# Fitting an antibody to a UPF0033 domain

The binder covers a patch of helices and loops on a UPF0033 domain-containing protein from Aggregatibacter, where nonpolar side chains lie among charged and polar ones. All contacts and outcomes here are predictions drawn from modeled complexes, not measurements.

Target sequence: MEYQLDTREYRCPLPLLMTKNAVNTLAPNDVLTVWLATESDIEDFRLFCEAQQLFIDFEDQAQRILKIKKKCE

Starting antibody Fv, numbered sequentially along each chain: VH: EVQLVQSGAEVKKPGESLKISCKGSGYGSSVYFIGWVRQMPGKGLEWMGLILMISGRTEYSPSFQGQVTISADKSITTAYLQWSSLKASDTAMYYCARWDLDDPLLIMSWGQGTLVTVSS VL: DIVMTQTPLSSPVTLGQPASISCRSSQSLLFSGGPNLLSWLQQRPGQPPRLLIYEASRRASGVPDRFSGSGAGTDFTLKISRVEAEDVGVYYCMQHFPTPFTFGGGTKVEIK

Here is the predicted structure of the unmutated complex.
Amino acid sequence: MEYQLDTREYRCPLPLLMTKNAVNTLAPNDVLTVWLATESDIEDFRLFCEAQQLFIDFEDQAQRILKIKKKCE
Amino acid sequence: EVQLVQSGAEVKKPGESLKISCKGSGYGSSVYFIGWVRQMPGKGLEWMGLILMISGRTEYSPSFQGQVTISADKSITTAYLQWSSLKASDTAMYYCARWDLDDPLLIMSWGQGTLVTVSS
Amino acid sequence: DIVMTQTPLSSPVTLGQPASISCRSSQSLLFSGGPNLLSWLQQRPGQPPRLLIYEASRRASGVPDRFSGSGAGTDFTLKISRVEAEDVGVYYCMQHFPTPFTFGGGTKVEIK
């Protein structure tokens, strides 16, 4: 399944919190597309994904989009 | 279990600098914020700002922007609150608190507090 | 900034009787796909704050079941079903929806 999460209207720490909450409900092979606020640092999300054993399937820094899925099926 | 241990009480004069600390220990999560909260004598709680420990990014309450500096040393799991020039009105109890972004989400742990007294 | 309005300011209660504390936010604390970002804290005399309730209604570890939280959006309530002597202190609601995080003004619970 593919899900969308728009964080563009939210400030720290909400984009990370919203992302963590959303990934908690992902099944294996689900993809979460996250739209990042201008003030969000993509590196924070990369570090978050690393620490949470999540895979960034796609990243577009110019469009400020991440596609995230769980590692290991 | 996460524990937050703050540095000891401080007695200072106006105009002096100060840096107080908040050290985390115990079984820890990998993604969390440390925030600082002021409680003036006999008053309620005021959020001052936070630092995302994994990256060092900070966010301040407008009331405290430019008044204090929040920083961290990730290698020793310690966050800091710093004044370049203390005022008598900075006399208060200062708490650090930790928000975990791991399971369970947004669990909050509190340090024991650091009493700062600024008097002439 | 989100204003948190807490009532009453003081709640003197007979031991063993219930207490109810209200917290109202100036904006909804429910974010898309998530819980209400509202916590209740207890501060006993001379002690740091302690988390009682998170996500508006979930009890933190070690918190007795006489404490319960309810509400959604902008209106929240903390209830103590039977006040005990150890419950004396000041209770705060706190929102951590957007920065700056904000607290209610506090409610002092004391035994009559």

Each mutant is built from and compared with the reference, the best design so far.

## Around the target's C12 loop

What do heavy S30Y, L50R and L105R do together with light T99Y? Predicted affinity decreases sharply. In the reference, heavy L105 rests on target K20 and N21, light T99 hydrogen-bonds to the target's C12 backbone, and heavy L50 grazes C12. The arginines may suit these surroundings poorly, but the mutant has no reliable pose to show it.

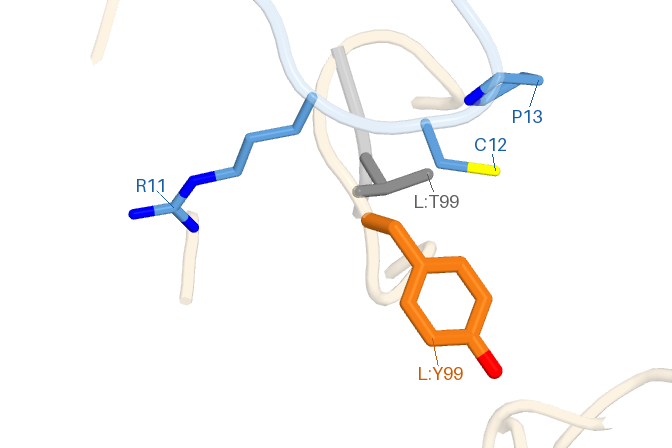
Light T99Y near target R11, C12 and P13, with the old side chain gray, the new one orange and the target blue. Dashes in these pictures mark polar contacts in a single prediction; the text goes by what most predictions agree on, which may be fewer bonds.

What if prolines are replaced through heavy P104M and light P98Q? The pair is expected to help and becomes the reference. Methionine reaches target N21, where proline had no steady contact, and glutamine lies against target R11. Light T99 loses a hydrogen bond to the target's C12 backbone. Longer reach plausibly outweighs that loss, though neither substitution is tested alone.

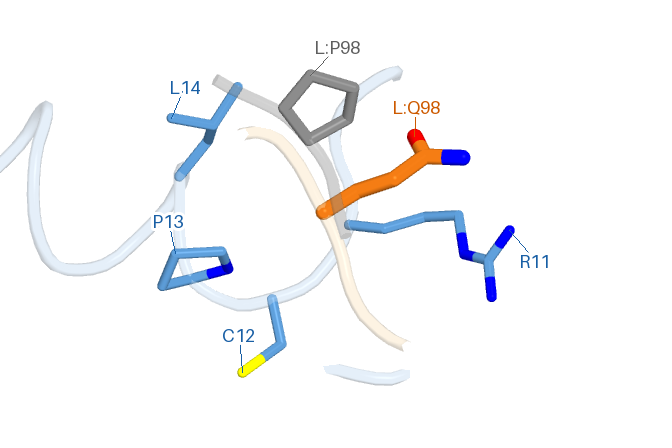
Light P98Q beside target R11, C12, P13 and L14.

How do heavy V31L, I54L and L105H fare with light F97Y? They are predicted to be harmless but bring no gain, so the reference stays. Heavy L31 adds contact with target L16, and heavy L54 with target F48. Either light-chain ring meets target L14, while heavy 105 has no steady partner before or after. Extra contact need not improve a design.

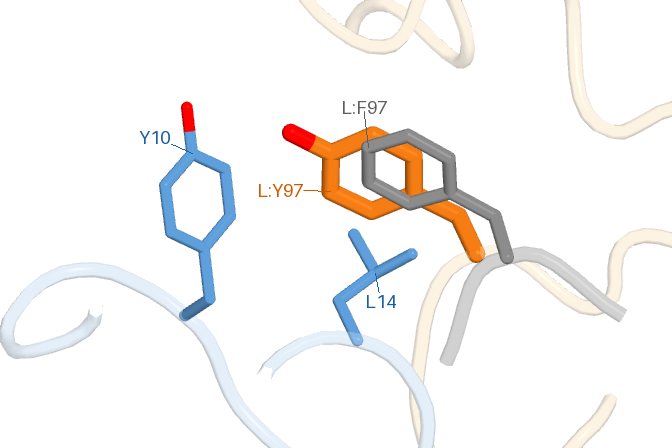
Light F97Y beside target Y10 and L14.

What does light T99Y do alone? It is expected to hurt and is dropped. Like threonine, tyrosine makes backbone hydrogen bonds with target R11 and C12 and rests against C12, so the contacts do not explain the decline.

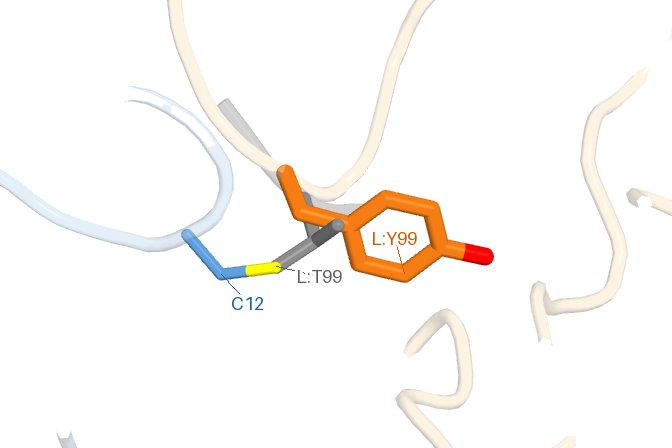
Light T99Y beside target C12.

## The helical face and target D44

What follows from heavy R57F and L101F with light L37D and F97W? Predicted affinity falls steeply, and no dependable pose emerges. Phenylalanine cannot keep heavy R57's salt bridge to target D44, and aspartate puts a charge where light L37 met nonpolar target L14. Either could be costly, as could the larger rings facing target L16 and L14.

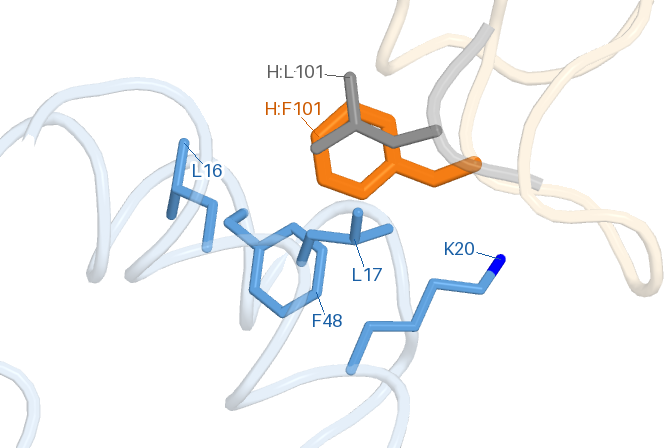
Heavy L101F among target L16, L17, K20 and F48.

How does the binder respond to heavy F33P and L106I? The pair is predicted to be harmful. Proline touches target P13 and L17 where phenylalanine covered C12 and P13, and isoleucine finds no steady partner. The pose shifts: despite gains elsewhere, heavy L52 and R57 stop pressing on target D44, and heavy L101 leaves target L16. The effects seem to spread beyond the substituted sites.

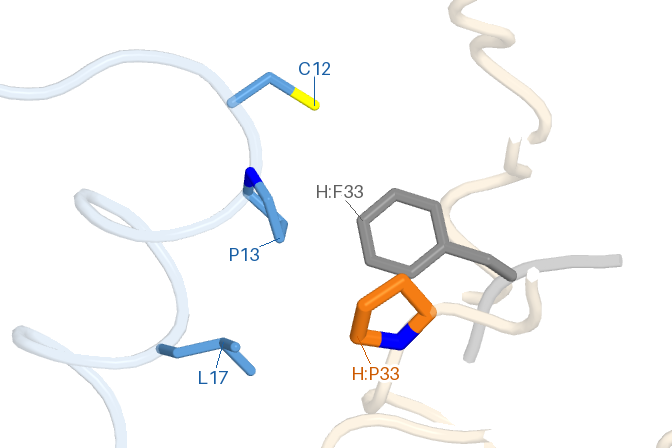
Heavy F33P near target C12, P13 and L17.

What about heavy S55G, in CDR-H2? Predicted affinity decreases. Serine's hydroxyl hydrogen-bonds to target D44, whereas glycine only brushes target L47. Heavy D102 gains contact with target K20, but apparently too little to replace that bond.

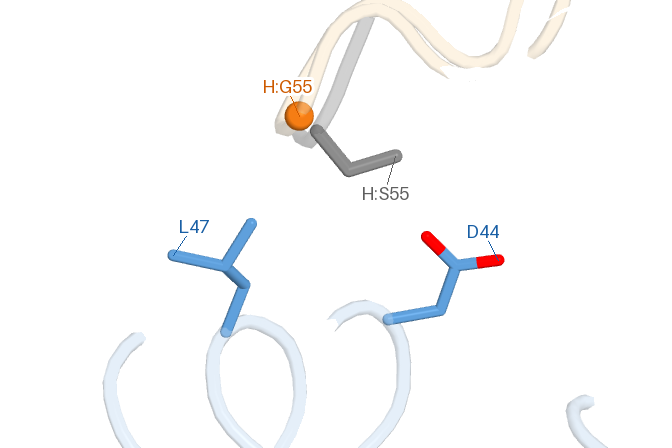
Heavy S55G beside target D44 and L47.

What happens when heavy S30I and S55K join light Q98L and T99W? This is expected to hurt badly, and the mutant cannot be placed with confidence. It removes the serines that hydrogen-bond to target Q52 and D44, and changes both light residues lying along target R11 and C12. Lysine might seem a natural partner for aspartate, but its effect cannot be separated here.

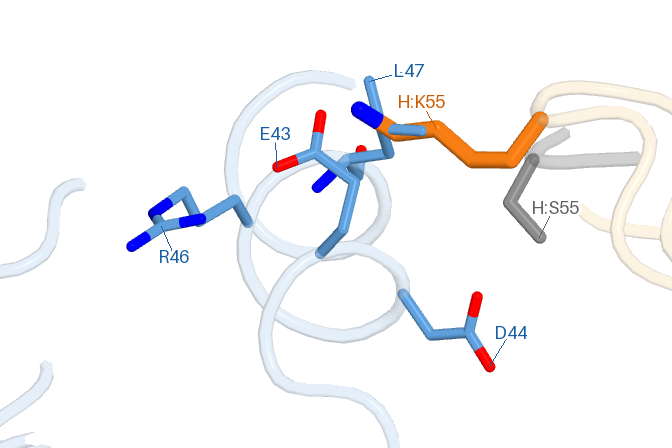
Heavy S55K, laid onto the reference pose, near target E43, D44, R46 and L47.

## The light chain around target L14

Where do heavy S30L and L52H lead alongside light F97L and P100S? They bring a large decrease in predicted affinity, with no trustworthy pose. Heavy 30 can no longer offer a hydroxyl to target Q52, polar histidine replaces a leucine resting on target L16 and D44, and the ring against target L14 disappears. Any of these may contribute.

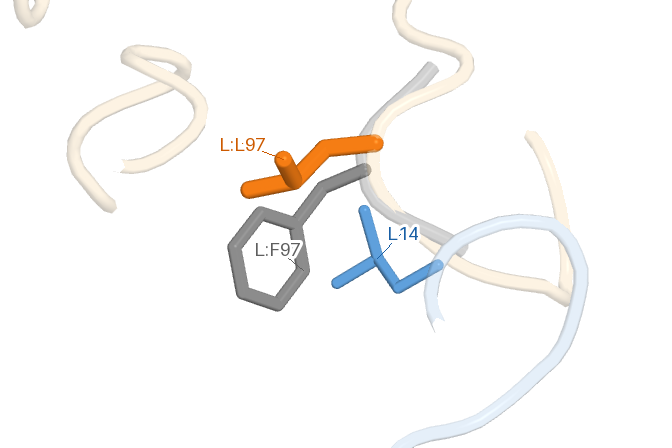
Light F97L beside target L14.

What comes of heavy M104N with light H96F, F97W and T99E? The set is predicted to be harmful. Tryptophan adds contact with target Y10, but glutamate loses threonine's hold on target C12, and light Q98 slips off target R11. Asparagine only skims target N21, where methionine sat, and light 96 remains marginal. The losses probably outweigh the larger ring's reach.

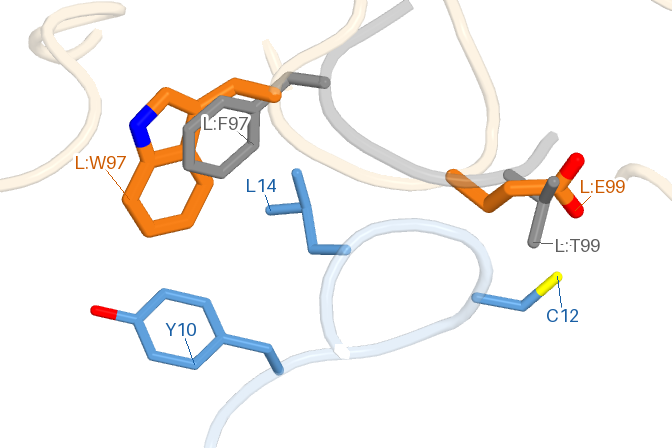
Light F97W and T99E near target Y10, C12 and L14.

How does light L37F, in CDR-L1, fare alone? Predicted affinity increases, and this mutant becomes the reference. Leucine touched target L14, while phenylalanine spans L14 and L17. Nearby, light F31 trades target L14 for Y10. The broad ring likely covers this nonpolar helix surface more fully.

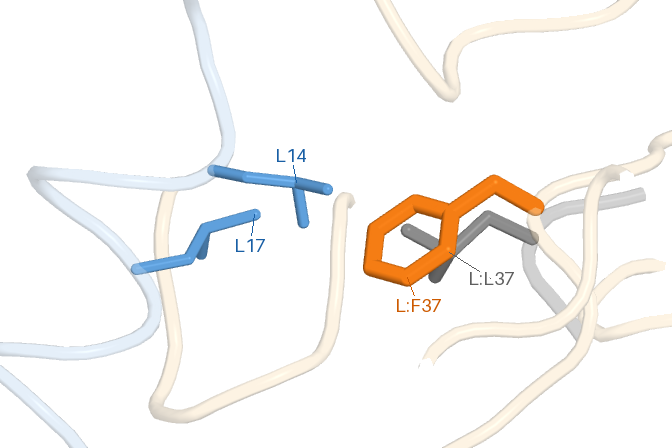
Light L37F beside target L14 and L17.

What if heavy F33Y accompanies light F31L, N36T and F97Y? The combination is expected to help and is carried forward as the reference. Light L31 adds target L14 to its contacts with Y10 and M18, light Y97 stays on L14, and light 36 still has no steady partner. Heavy Y33 keeps target P13 but releases C12.

Elsewhere, heavy L101 gains target K20 and F48, while heavy S30 loses its bond to target Q52 and heavy S55 sits less snugly against target D44. Better nonpolar coverage may explain the gain, but no single substitution can claim it.

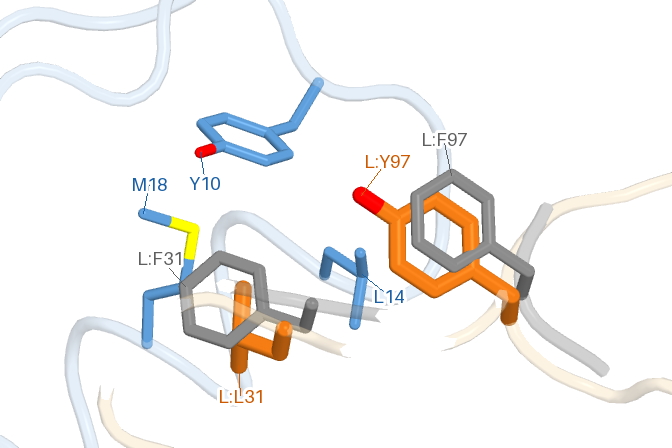
Light F31L and F97Y near target Y10, L14 and M18.

## The heavy chain's first and third loops

What is the effect of heavy Y33E, L101P and L105V with light L31V? It is predicted to be very harmful, leaving no convincing pose. A charge replaces the ring on target P13, and leucines that cover much of the target's nonpolar patch give way to shorter residues. Lost packing is a plausible cause, and proline may also distort CDR-H3.

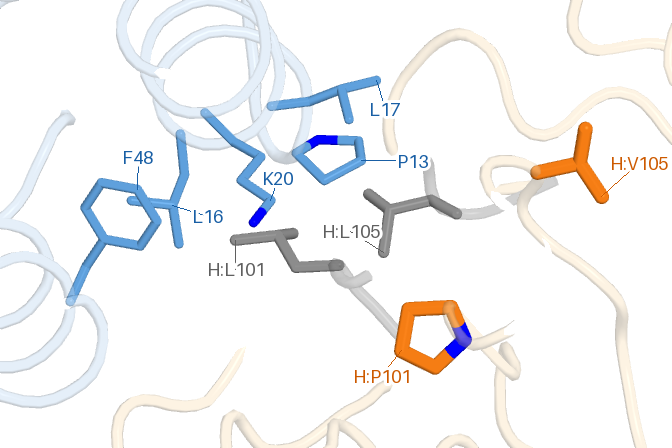
Heavy L101P and L105V, laid onto the reference pose, near target P13, L16, L17, K20 and F48.

How about heavy Y33F with heavy L105N? Predicted affinity decreases. Phenylalanine regains target C12, but polar asparagine gives up leucine's contacts with target P13 and L17, and heavy L101 withdraws from target K20 and F48. A looser CDR-H3 fit may be responsible, arising from either substitution.

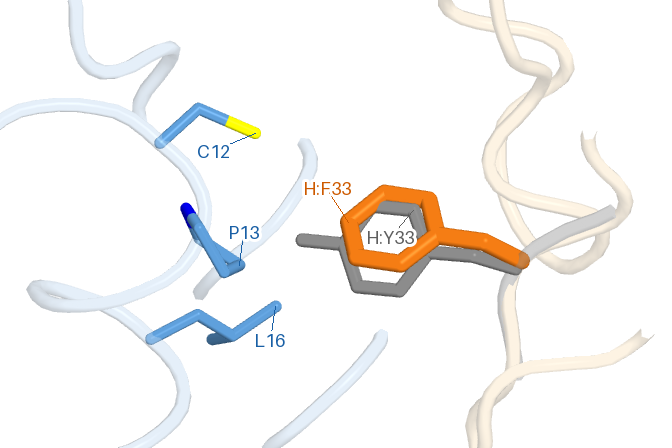
Heavy Y33F near target C12, P13 and L16.

What do heavy L101I and light F37E do together? They are expected to hurt. Isoleucine, branched closer to the backbone, keeps target L16 but misses K20 and F48. Glutamate only grazes target L14 and L17, which probably suit a charge poorly. Heavy M104 also loses target L17, and heavy L105 loses target P13.

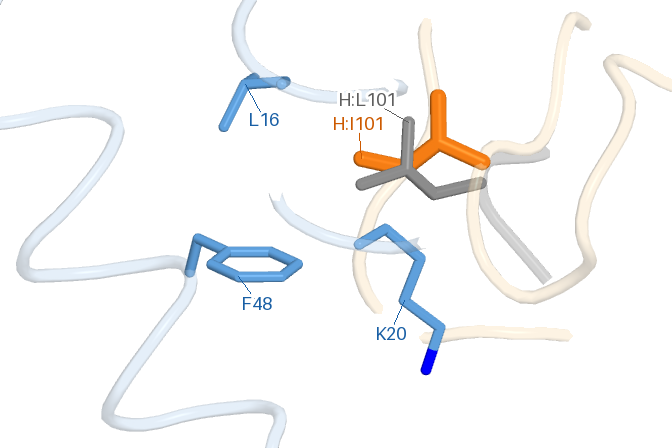
Heavy L101I near target L16, K20 and F48.

What does heavy G28S, in CDR-H1, bring? Predicted affinity is essentially unchanged, and the reference stays. Neither residue touches the target steadily, which likely explains the indifference.

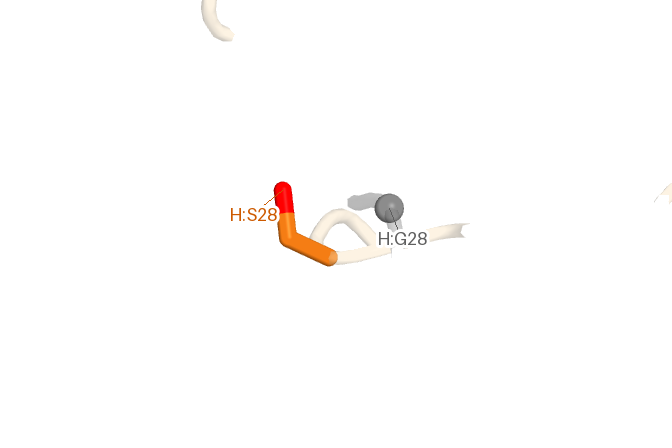
Heavy G28S, with no target residue close enough to draw.

## The whole interface

The best design carries heavy F33Y and P104M with light F31L, N36T, L37F, F97Y and P98Q. It is predicted to bind far better than the start, through a confidently modeled interface.

Final sequence: VH: EVQLVQSGAEVKKPGESLKISCKGSGYGSSVYYIGWVRQMPGKGLEWMGLILMISGRTEYSPSFQGQVTISADKSITTAYLQWSSLKASDTAMYYCARWDLDDMLLIMSWGQGTLVTVSS VL: DIVMTQTPLSSPVTLGQPASISCRSSQSLLLSGGPTFLSWLQQRPGQPPRLLIYEASRRASGVPDRFSGSGAGTDFTLKISRVEAEDVGVYYCMQHYQTPFTFGGGTKVEIK

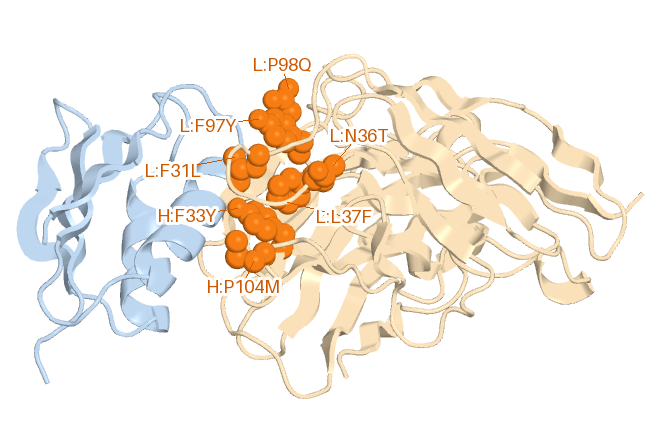
The final complex, with the target pale blue, the binder pale orange and side chains that differ from the start as orange spheres.

The predictions favor broad nonpolar coverage of target P13, L14, L16 and L17. The clearest single gain is an aromatic ring at light 37. Around it, the favored design has rings at heavy 33 and light 97 and 101, leucines at heavy 52, 101 and 105 and light 31, and methionine at heavy 104, though none of these is tested alone.

They also favor specific polar partners: heavy S55 and R57 for target D44, heavy D102 for target K20, and light Q98 and T99 along target R11 and C12. They argue against removing the hydroxyl at heavy 55 or placing tyrosine at light 99. Less certainly, because these changes come in groups, they discourage charges against the nonpolar patch and prolines at heavy 33 or 101.